Designing a minibinder against a fruit fly S1 peptidase domain

The target is the Peptidase S1 domain-containing protein from Drosophila ananassae, or possibly one domain of it.

Target sequence: MTKGTVINERFLLTKAQDMSDDPNAIEVTMVDSTGSYEFLVDMVLKHPEYQAGYENDIALLRLSSPLPSTVKPICLIINPEYKKKMADLKYSFIINENNNALRKEVGRLTSDQCATRIGKPIDQNQFCVTIPLGTKYGSPGDVIGLDLNDAGKHMFVITGFASYSSNGITIVTDVVKHTEWIAESSRKY

Starting minibinder, 67 residues: MSLFDDEDDLLEEVLEFLRRLLEEDDDDDDFVVFMRRKVKDKDGKPRWVYVFVIYRGGKYYIIKIRV

This is the structural model for those sequences.
């Protein structure tokens, strides 16, 4: 089990879409109850197989100075045993429905079911979930995650970034299938 | 897709979103929410801002990334 939210105090995990390739063009601000804090970005690392729009739509930003230690990373799933169980788990999605934030449990579909719904195959590094009742296209909270119990501790684990919705489903970039790239990149740099 | 006049307006929306989420969720569960919004810069041109709302250990952190 690995940690990241922010993968660690130096790296932010985000979507590659629309992200500038020039670190100096990116402005990062953290806001908490005590104030607003700015951080410089010194590296932008889009996934090497990112294809404009949707495929491998994931990137890392390296901060030139670390986030405060009070910012706790969230966990990523690296353990192969958890990876094997991912299709059977219950996922949650936070949506904005008329300015109400609601946590909704969603069902993950198989790759064949996703392909049938949208009329074409999805990428091997994507999955899809059913759209919760009442969700608008482009749902807020593009993060999909799990509540896991590991060694008696509850953890929220990020598993996906939503990309788009079509025909009653949401297509999601699979963060779990990118965890080796995330871990290697954040360690190497 | 909404277009905000400045980042203060965006921050107000994000804080209200967080407040409502915490009221609707009775649990102490940690969470991460990612969203993106368009915000006008000084020249009136829209820029994307990516927002992570992080709730951990009873505290919140908002990370805004102007892309």
């Amino acid at each position: 089990m690995t940690k990241g939210t922010v993968i660690n105090e130096r790296f932010l995990l985000t979507k590659a879409q629309d992200m500038s390739d020039d670190p100096n063009a990116i402005e990062v601000t953290m806001v908490d109850s005590t104030g607003s804090y700015e951080f410089l970005v010194d590296m932008v690392l889009k996934h090497p197989e990112y294809q404009a729009g949707y495929e491998n739509d994931i990137a890392l930003l390296r901060l030139s100075s670390p986030l405060p230690s009070t910012v706790k990373p969230i966990c990523l799933i690296i353990n192969p045993e958890y990876k094997k169980k991912m299709a059977d788990l219950k996922y949650s999605f936070i949506i904005n429905e008329n300015n109400n934030a609601l946590r909704k449990e969603v069902g993950r579909l198989t790759s064949d079911q996703c392909a049938t719904r949208i009329g074409k195959p999805i990428d091997q590094n994507q999955f899809c979930v059913t759209i919760p009742l009442g969700t608008k296209y482009g749902s807020p909270g593009d993060v999909i995650g799990l509540d896991l119990n590991d060694a008696g501790k509850h953890m929220f684990v990020i598993t996906g970034f939503a990309s788009y919705s079509s025909n009653g489903i949401t297509i999601v970039t699979d963060v779990v299938k990118h965890t080796e790239w995330i871990a290697e990149s954040s360690r190497k740099y | 897709m909404s277009l905000f006049d400045d980042e203060d307006d965006l921050l107000e929306e994000v804080l209200e979103f967080l407040r409502r989420l915490l009221e609707e969720d009775d649990d102490d569960d940690d969470f991460v929410v990612f969203m993106r919004r368009k915000v006008k810069d000084k020249d009136g041109k829209p820029r994307w801002v990516y927002v992570f709302v992080i709730y951990r250990g009873g505290k919140y952190y908002i990370i805004k990334i102007r892309v």

Every structure and binding outcome below was computed from predicted interfaces; none has been measured in the lab.

The first mutant carried Glu16→Arg + Asp29→Ser + Tyr61→Arg. In the starting design, Glu16 on the binder's helix and Asp29 in the loop after it had no steady contact with the target. Tyr61, on the binder's third strand, packed against the target's Thr70 and Val71, and its side chain hydrogen-bonded to the backbone of Thr70. In terms of binding, the triple mutant was predicted to be a large step backward, so the starting design remained the current lead. The model could not settle on a reliable placement for the mutant, leaving no new contacts to read. With three mutations made together, the blame could not be assigned.

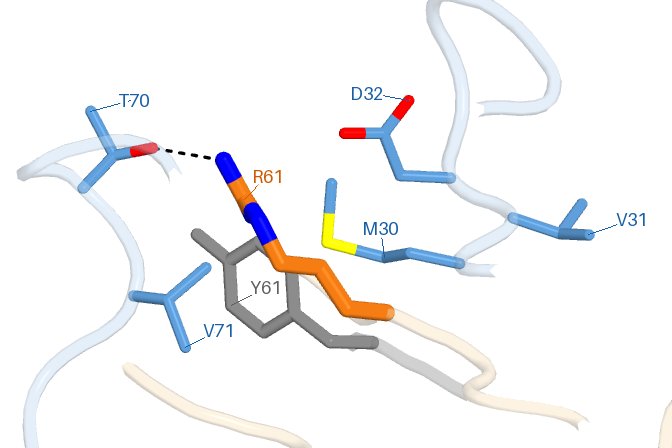
Close-up of Tyr61→Arg, with the old side chain in gray, the new one in orange and the target's Met30, Val31, Asp32, Thr70 and Val71 in blue. These views use one predicted model apiece and draw its polar contacts as dashes; the text goes by what most predictions agree on, which may be fewer bonds.

The second mutant made Tyr61→Arg alone, replacing the same tyrosine beside the target's Thr70 and Val71. The mutation was likely a setback, according to the prediction, and the lead did not change. Again the binder had no dependable placement, so the fate of the old contacts is unknown. This mutant does show that the arginine was predicted to be harmful by itself. A plausible reason is that arginine lacks the aromatic ring that tyrosine had laid against Thr70 and Val71.

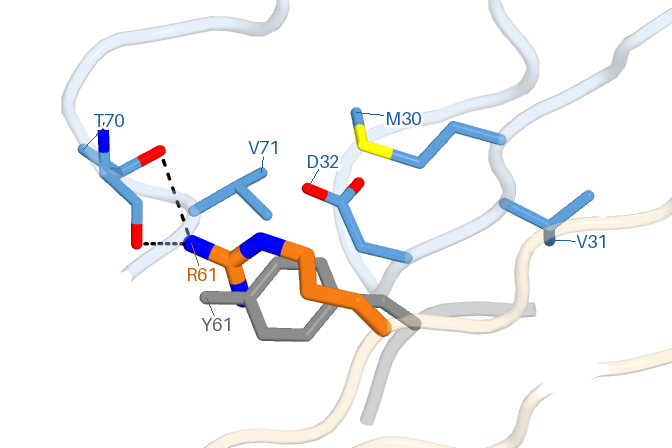
Close-up of Tyr61→Arg on its own, beside the target's Met30, Val31, Asp32, Thr70 and Val71.

Next came Asp29→Ser alone, in the loop between the binder's helix and its first strand, where the aspartate had no lasting contact. The mutation was predicted to render the binder more potent at binding the target, and it became the current lead. Ser29 itself only grazed the target's Arg103, while elsewhere the binder's Arg47 gained a salt bridge with the target's Glu27. The new contact is too slight to explain much. One possibility is that removing a negative charge eased repulsion in a loop already crowded with aspartates.

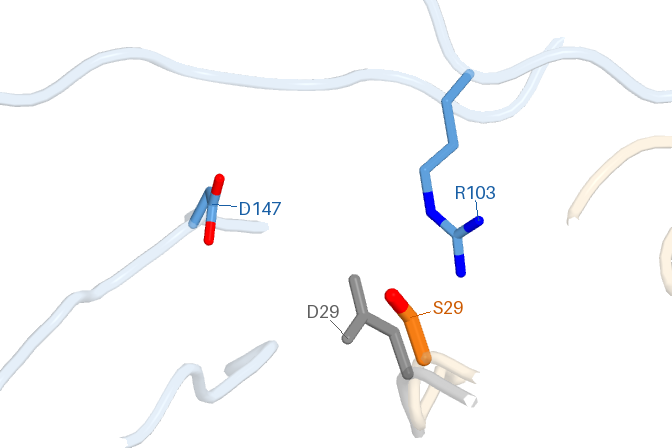
Close-up of Asp29→Ser, near the target's Arg103 and Asp147.

The fourth mutant combined Arg20→Gln + Lys64→Leu + Arg66→Lys. On the helix, Arg20 had packed against the target's Asn99 and hydrogen-bonded to its backbone. On the third strand, Lys64 paired backbone to backbone with Thr29 and packed against it, while Arg66 did the same with Glu27 and added a salt bridge. Assuming the binder acquires all three mutations, the complex was predicted to be more stable, and the triple mutant became the lead. Gln20 reached the backbones of both Asn99 and Ala101, Leu64 kept its backbone pairing, and Lys66 kept every contact Arg66 had made. Lysine's positive charge probably explains why the salt bridge to Glu27 survived, but the gain itself cannot be credited to any one mutation.

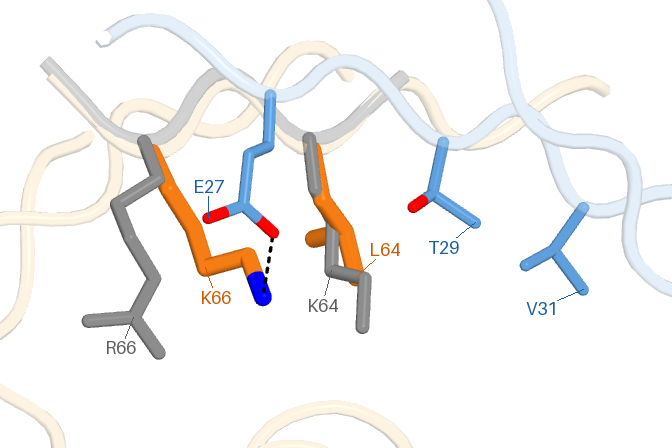
Close-up of Arg66→Lys and Lys64→Leu, alongside the target's Glu27, Thr29 and Val31.

Ser29→Asp then put the original aspartate back into the new lead. Ser29 had been making only light contact with the target's Arg103 and His154. Judged against the current lead, the mutant's hold on the target was predicted to be looser, and the serine stayed. Yet Asp29 packed against His154 and hydrogen-bonded to it, while the binder's Val32 lost its packing against Phe156. The added contact therefore does not account for the result, though renewed repulsion among the loop's acids would fit both this mutant and the earlier Asp29→Ser.

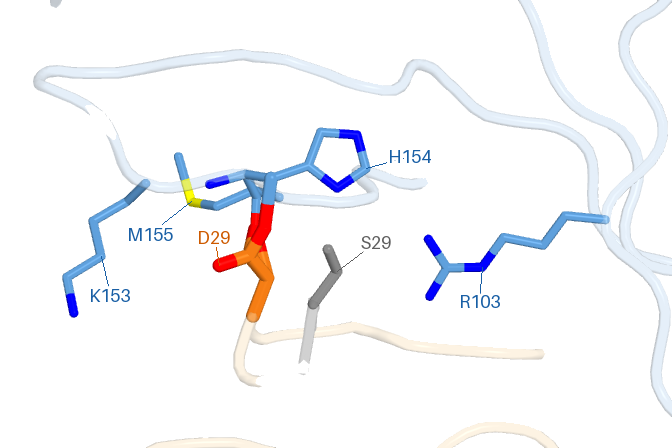
Close-up of Ser29→Asp, with the target's Arg103, Lys153, His154 and Met155.

The following mutant joined Val32→Ile + Tyr60→Phe + Ile62→Ala. On the first strand, Val32 packed against the target's Phe156 and Ile158. On the third, Tyr60 lay against Asp32 and Ser33, and Ile62 paired through its backbone with Val31. In terms of binding, this combination was predicted to be a large step backward from the current lead, and it was dropped. The whole binder shifted. Ile32 moved to Ile74 and Phe60 only brushed Asp32, though Ala62 kept its backbone pairing. The helix gained packing on Val31 through Leu15 and Leu18, and on Asn100 through Phe17, but Asp25 lost its salt bridge with Arg103, Gln20 its bond to Ala101 and Leu21 its packing on Ile94. Phenylalanine has no hydroxyl to offer polar Asp32 and Ser33, which may have contributed, but the three effects cannot be separated.

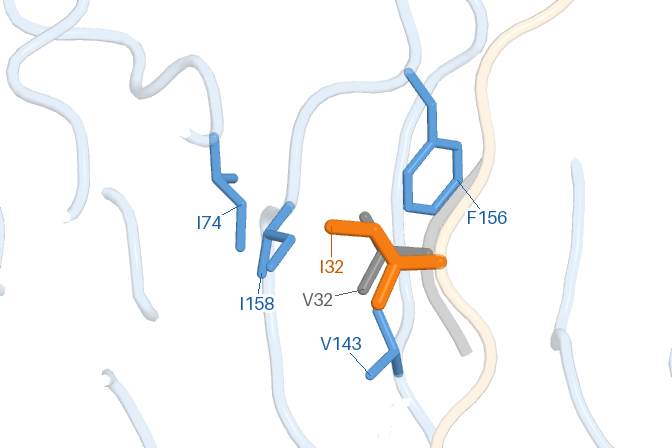
Close-up of Val32→Ile, near the target's Ile74, Val143, Phe156 and Ile158.

Ile65→Phe was tested alone. Ile65, on the third strand, packed against the target's Val28 and Leu61. The mutation was likely a severe setback, by the prediction, and the lead stood. Phe65 touched more of the target than isoleucine had, reaching Leu12 and Thr14 as well as Val28 and Leu61, while Val67 lost its packing on Asp18. The larger ring may simply be too bulky for this site, though the contact list alone does not prove it.

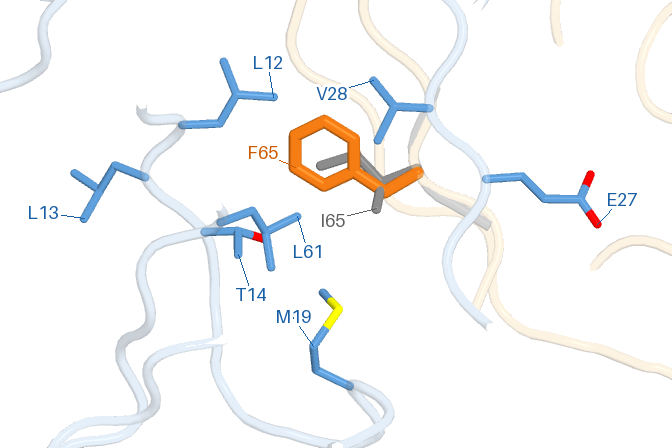
Close-up of Ile65→Phe, surrounded by the target's Leu12, Leu13, Thr14, Met19, Glu27, Val28 and Leu61.

Phe52→Met + Leu64→Tyr changed the second and third strands together. Phe52 packed against the target's Thr14 and Phe161, and Leu64 paired through its backbone with Thr29. The pair was predicted to render the binder less potent at binding the target, and neither mutation was kept. Met52 made only faint contact with Ile7 and Leu13, whereas Tyr64 kept the backbone pairing and packed against Thr29 and Val31. New polar contacts to Asn96 and Lys153 appeared elsewhere, but Lys66 lost its salt bridge with Glu27 and Val32 its packing on Phe156. Losing the aromatic ring at position 52 is one likely cost, though the tyrosine may share the blame.

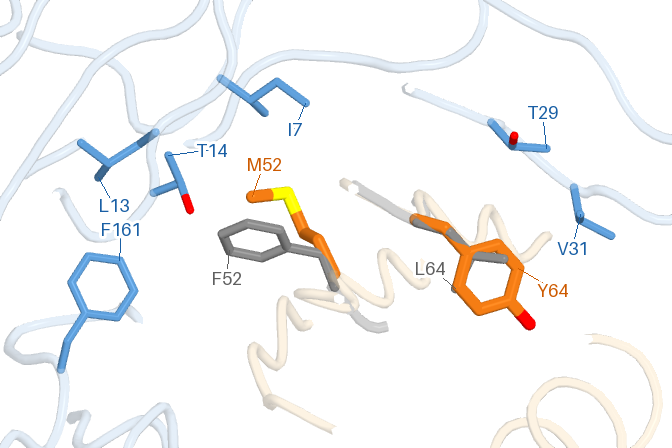
Close-up of Leu64→Tyr and Phe52→Met, with the target's Ile7, Leu13, Thr14, Thr29, Val31 and Phe161.

The ninth mutant carried Gln20→Asn + Phe31→Tyr + Lys66→Ile. Gln20 hydrogen-bonded to the backbones of the target's Asn99 and Ala101, Phe31 on the first strand packed against Ile94, and Lys66 held Glu27 by backbone pairing, packing and a salt bridge. Assuming the binder acquires these mutations, the complex was predicted to be much less stable, so the lead was unchanged. Asn20 kept only the bond to Asn99. Tyr31 gained packing on Arg103, His154 and Phe156 plus a hydrogen bond to Arg103, while Ile66 kept just its backbone pairing. Isoleucine has no charge to answer Glu27, a probable part of the loss, although the mutations were not tested apart.

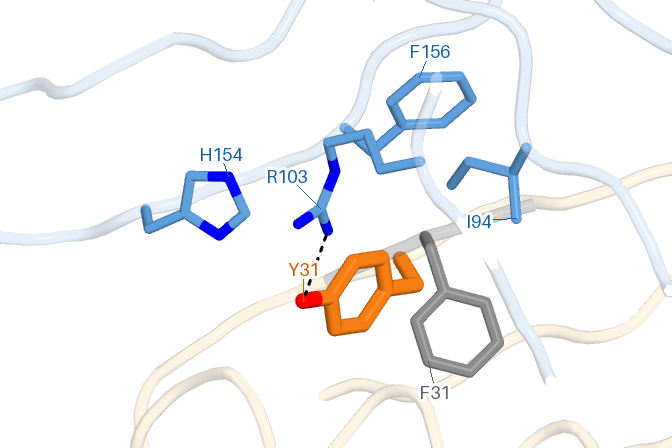
Close-up of Phe31→Tyr, near the target's Ile94, Arg103, His154 and Phe156.

Asp25→Glu + Ile65→Leu came next. Asp25, at the end of the helix, formed a salt bridge with the target's Arg103, and Ile65 packed against Val28 and Leu61. Judged against the current lead, the double mutant's hold on the target was predicted to be looser, and it was set aside. Glu25 preserved the salt bridge, and Leu65 kept its old neighbors while adding Thr14. Tyr61 also gained packing on Thr70, but Val32 lost Phe156. These contacts offer no clear explanation for the decline.

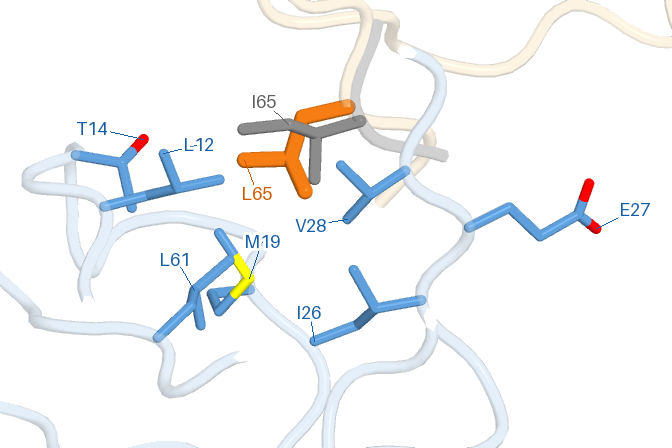
Close-up of Ile65→Leu, among the target's Leu12, Thr14, Met19, Ile26, Glu27, Val28 and Leu61.

Another triple mutant carried Leu21→Phe + Ile54→Ala + Leu64→Asn. Leu21 on the helix packed against the target's Ile94 and Ala101, Ile54 on the second strand had no steady contact, and Leu64 paired through its backbone with Thr29. In terms of binding, the mutant was predicted to be a large step backward, and the lead remained. No trustworthy placement emerged, so nothing can be said about new contacts or about which mutation did the damage.

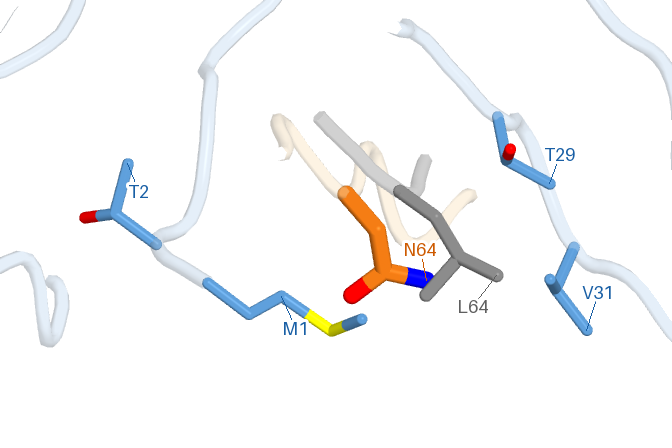
Close-up of Leu64→Asn, with the target's Met1, Thr2, Thr29 and Val31.

Glu24→Leu + Arg36→Leu + Phe52→Trp touched the helix and two strands. Glu24 lightly met the target's Ala101 and Leu102, Arg36 formed a salt bridge with Asp18, and Phe52 packed against Thr14 and Phe161. The combination was likely a setback, by the prediction, and was not carried forward. Leu24 packed more fully on Ala101 and Leu102. Trp52 packed against Leu13, Ile74, Ile158 and Phe161 and hydrogen-bonded to the backbone of Leu13. Leu36, however, had no steady contact, and Val67 lost Asp18. An uncharged leucine cannot replace arginine's attraction to Asp18, which may have outweighed the gains.

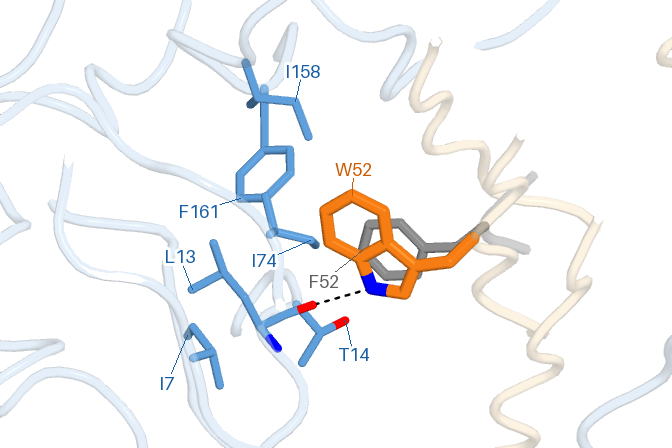
Close-up of Phe52→Trp, near the target's Ile7, Leu13, Thr14, Ile74, Ile158 and Phe161.

Glu16→Val + Asp25→Phe returned to the helix and its end. Glu16 had no steady contact, while Asp25 held its salt bridge with the target's Arg103. The double mutant was predicted to be more potent at binding the target, and it became the current lead. Val16 still touched nothing steadily, but Phe25 packed against Arg103 and Phe156. Nearby, Asp30 gained backbone pairing with His154 and Phe156, and Val33 packed against Phe156, while Leu21 lost Ile94 and Val32 lost Phe156. Aromatic packing on Phe156 may have repaid the lost salt bridge, though Val16's share is unknown.

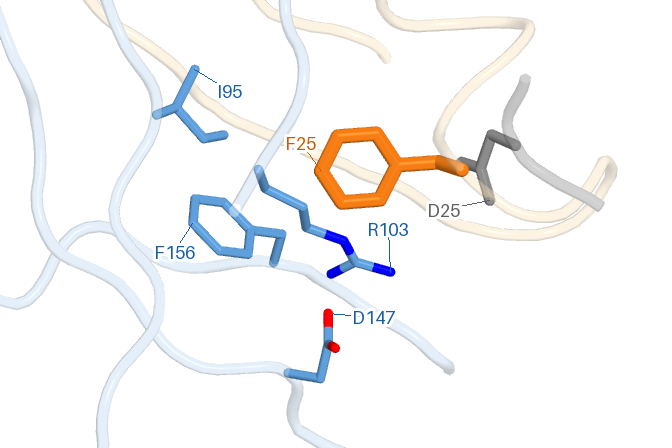
Close-up of Asp25→Phe, with the target's Ile95, Arg103, Asp147 and Phe156.

Phe25→Arg + Ile63→Leu was built on that lead. Phe25 packed against the target's Arg103 and Phe156, and Ile63 on the third strand packed against Leu12. Assuming the binder acquires both mutations, the complex was predicted to be much less stable, and the lead held. Arg25 found no steady partner, and Leu63 packed against Met30 instead of Leu12. Asp30 lost its pairing with Phe156 and its packing on Met155, and Val33 also lost Phe156. Repulsion between Arg25 and the target's Arg103 is a reasonable suspect, but Leu63 may have contributed.

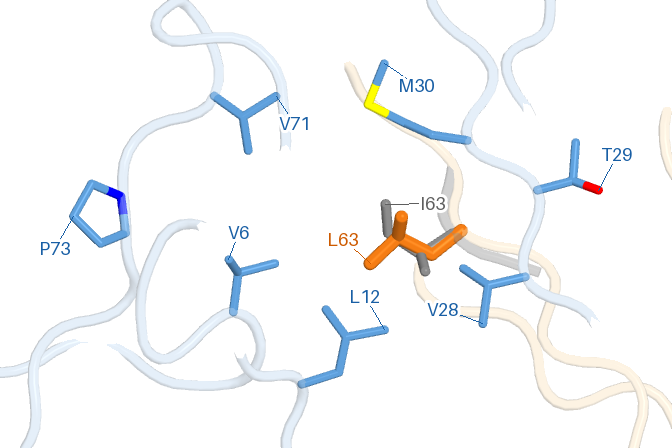
Close-up of Ile63→Leu, near the target's Val6, Leu12, Val28, Thr29, Met30, Val71 and Pro73.

Phe34→Lys was the last mutant, a single change on the first strand. Phe34 packed against the target's Lys15, Gly141, Val143 and Phe161. Judged against the current lead, the mutant's hold on the target was predicted to be far looser, and the phenylalanine stayed. Lys34 hydrogen-bonded to Thr14 and packed against Thr14 and Phe161, but Arg36 lost its salt bridge with Glu97 and its packing on Gly141, and Asp30 lost Met155. Placing a charged chain in a largely greasy spot, close to the target's own Lys15, is the likely problem.

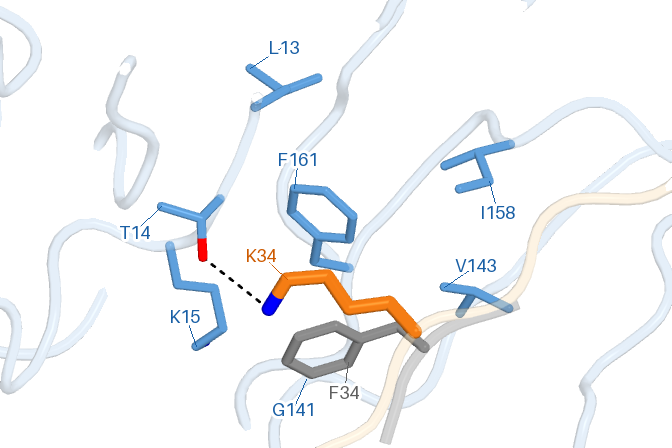
Close-up of Phe34→Lys, beside the target's Leu13, Thr14, Lys15, Gly141, Val143, Ile158 and Phe161.

The overall best was therefore the Glu16→Val + Asp25→Phe mutant, which also carried Arg20→Gln, Asp29→Ser, Lys64→Leu and Arg66→Lys. It was predicted to bind far better than the starting design.

Final sequence: MSLFDDEDDLLEEVLVFLRQLLEEFDDDSDFVVFMRRKVKDKDGKPRWVYVFVIYRGGKYYIILIKV

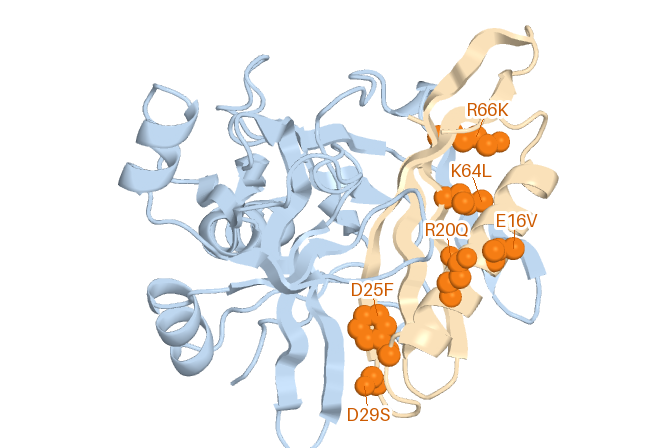
The whole final complex, with the target in pale blue, the binder in pale orange and the side chains that differ from the start as orange spheres.

What does this target want from a binder? The predictions favor a third strand whose backbone pairs with the target's Val31, Thr29 and Glu27, through binder positions 62, 64 and 66. Position 66 suits a positive charge facing Glu27. Position 61 favors tyrosine over arginine, and position 65 favors isoleucine: phenylalanine did badly alone, and leucine did worse in a pair.

On the first two strands, the predictions favor phenylalanine at position 34, where lysine alone was costly. They also lean toward phenylalanine at 52 and arginine at 36, near the acidic Asp18 and Glu97, but those alternatives were tested only in combinations. At the helix end, phenylalanine at 25 looks promising against Arg103 and Phe156, with the same caveat. Serine at 29 has firmer support, since changing it in either direction gave consistent predictions.

The predictions advise against charge in greasy spots, excess bulk at position 65 and more acid in the loop at 29. They also caution against counting contacts: Phe65 and Asp29 both gained some, and both were predicted to bind less well.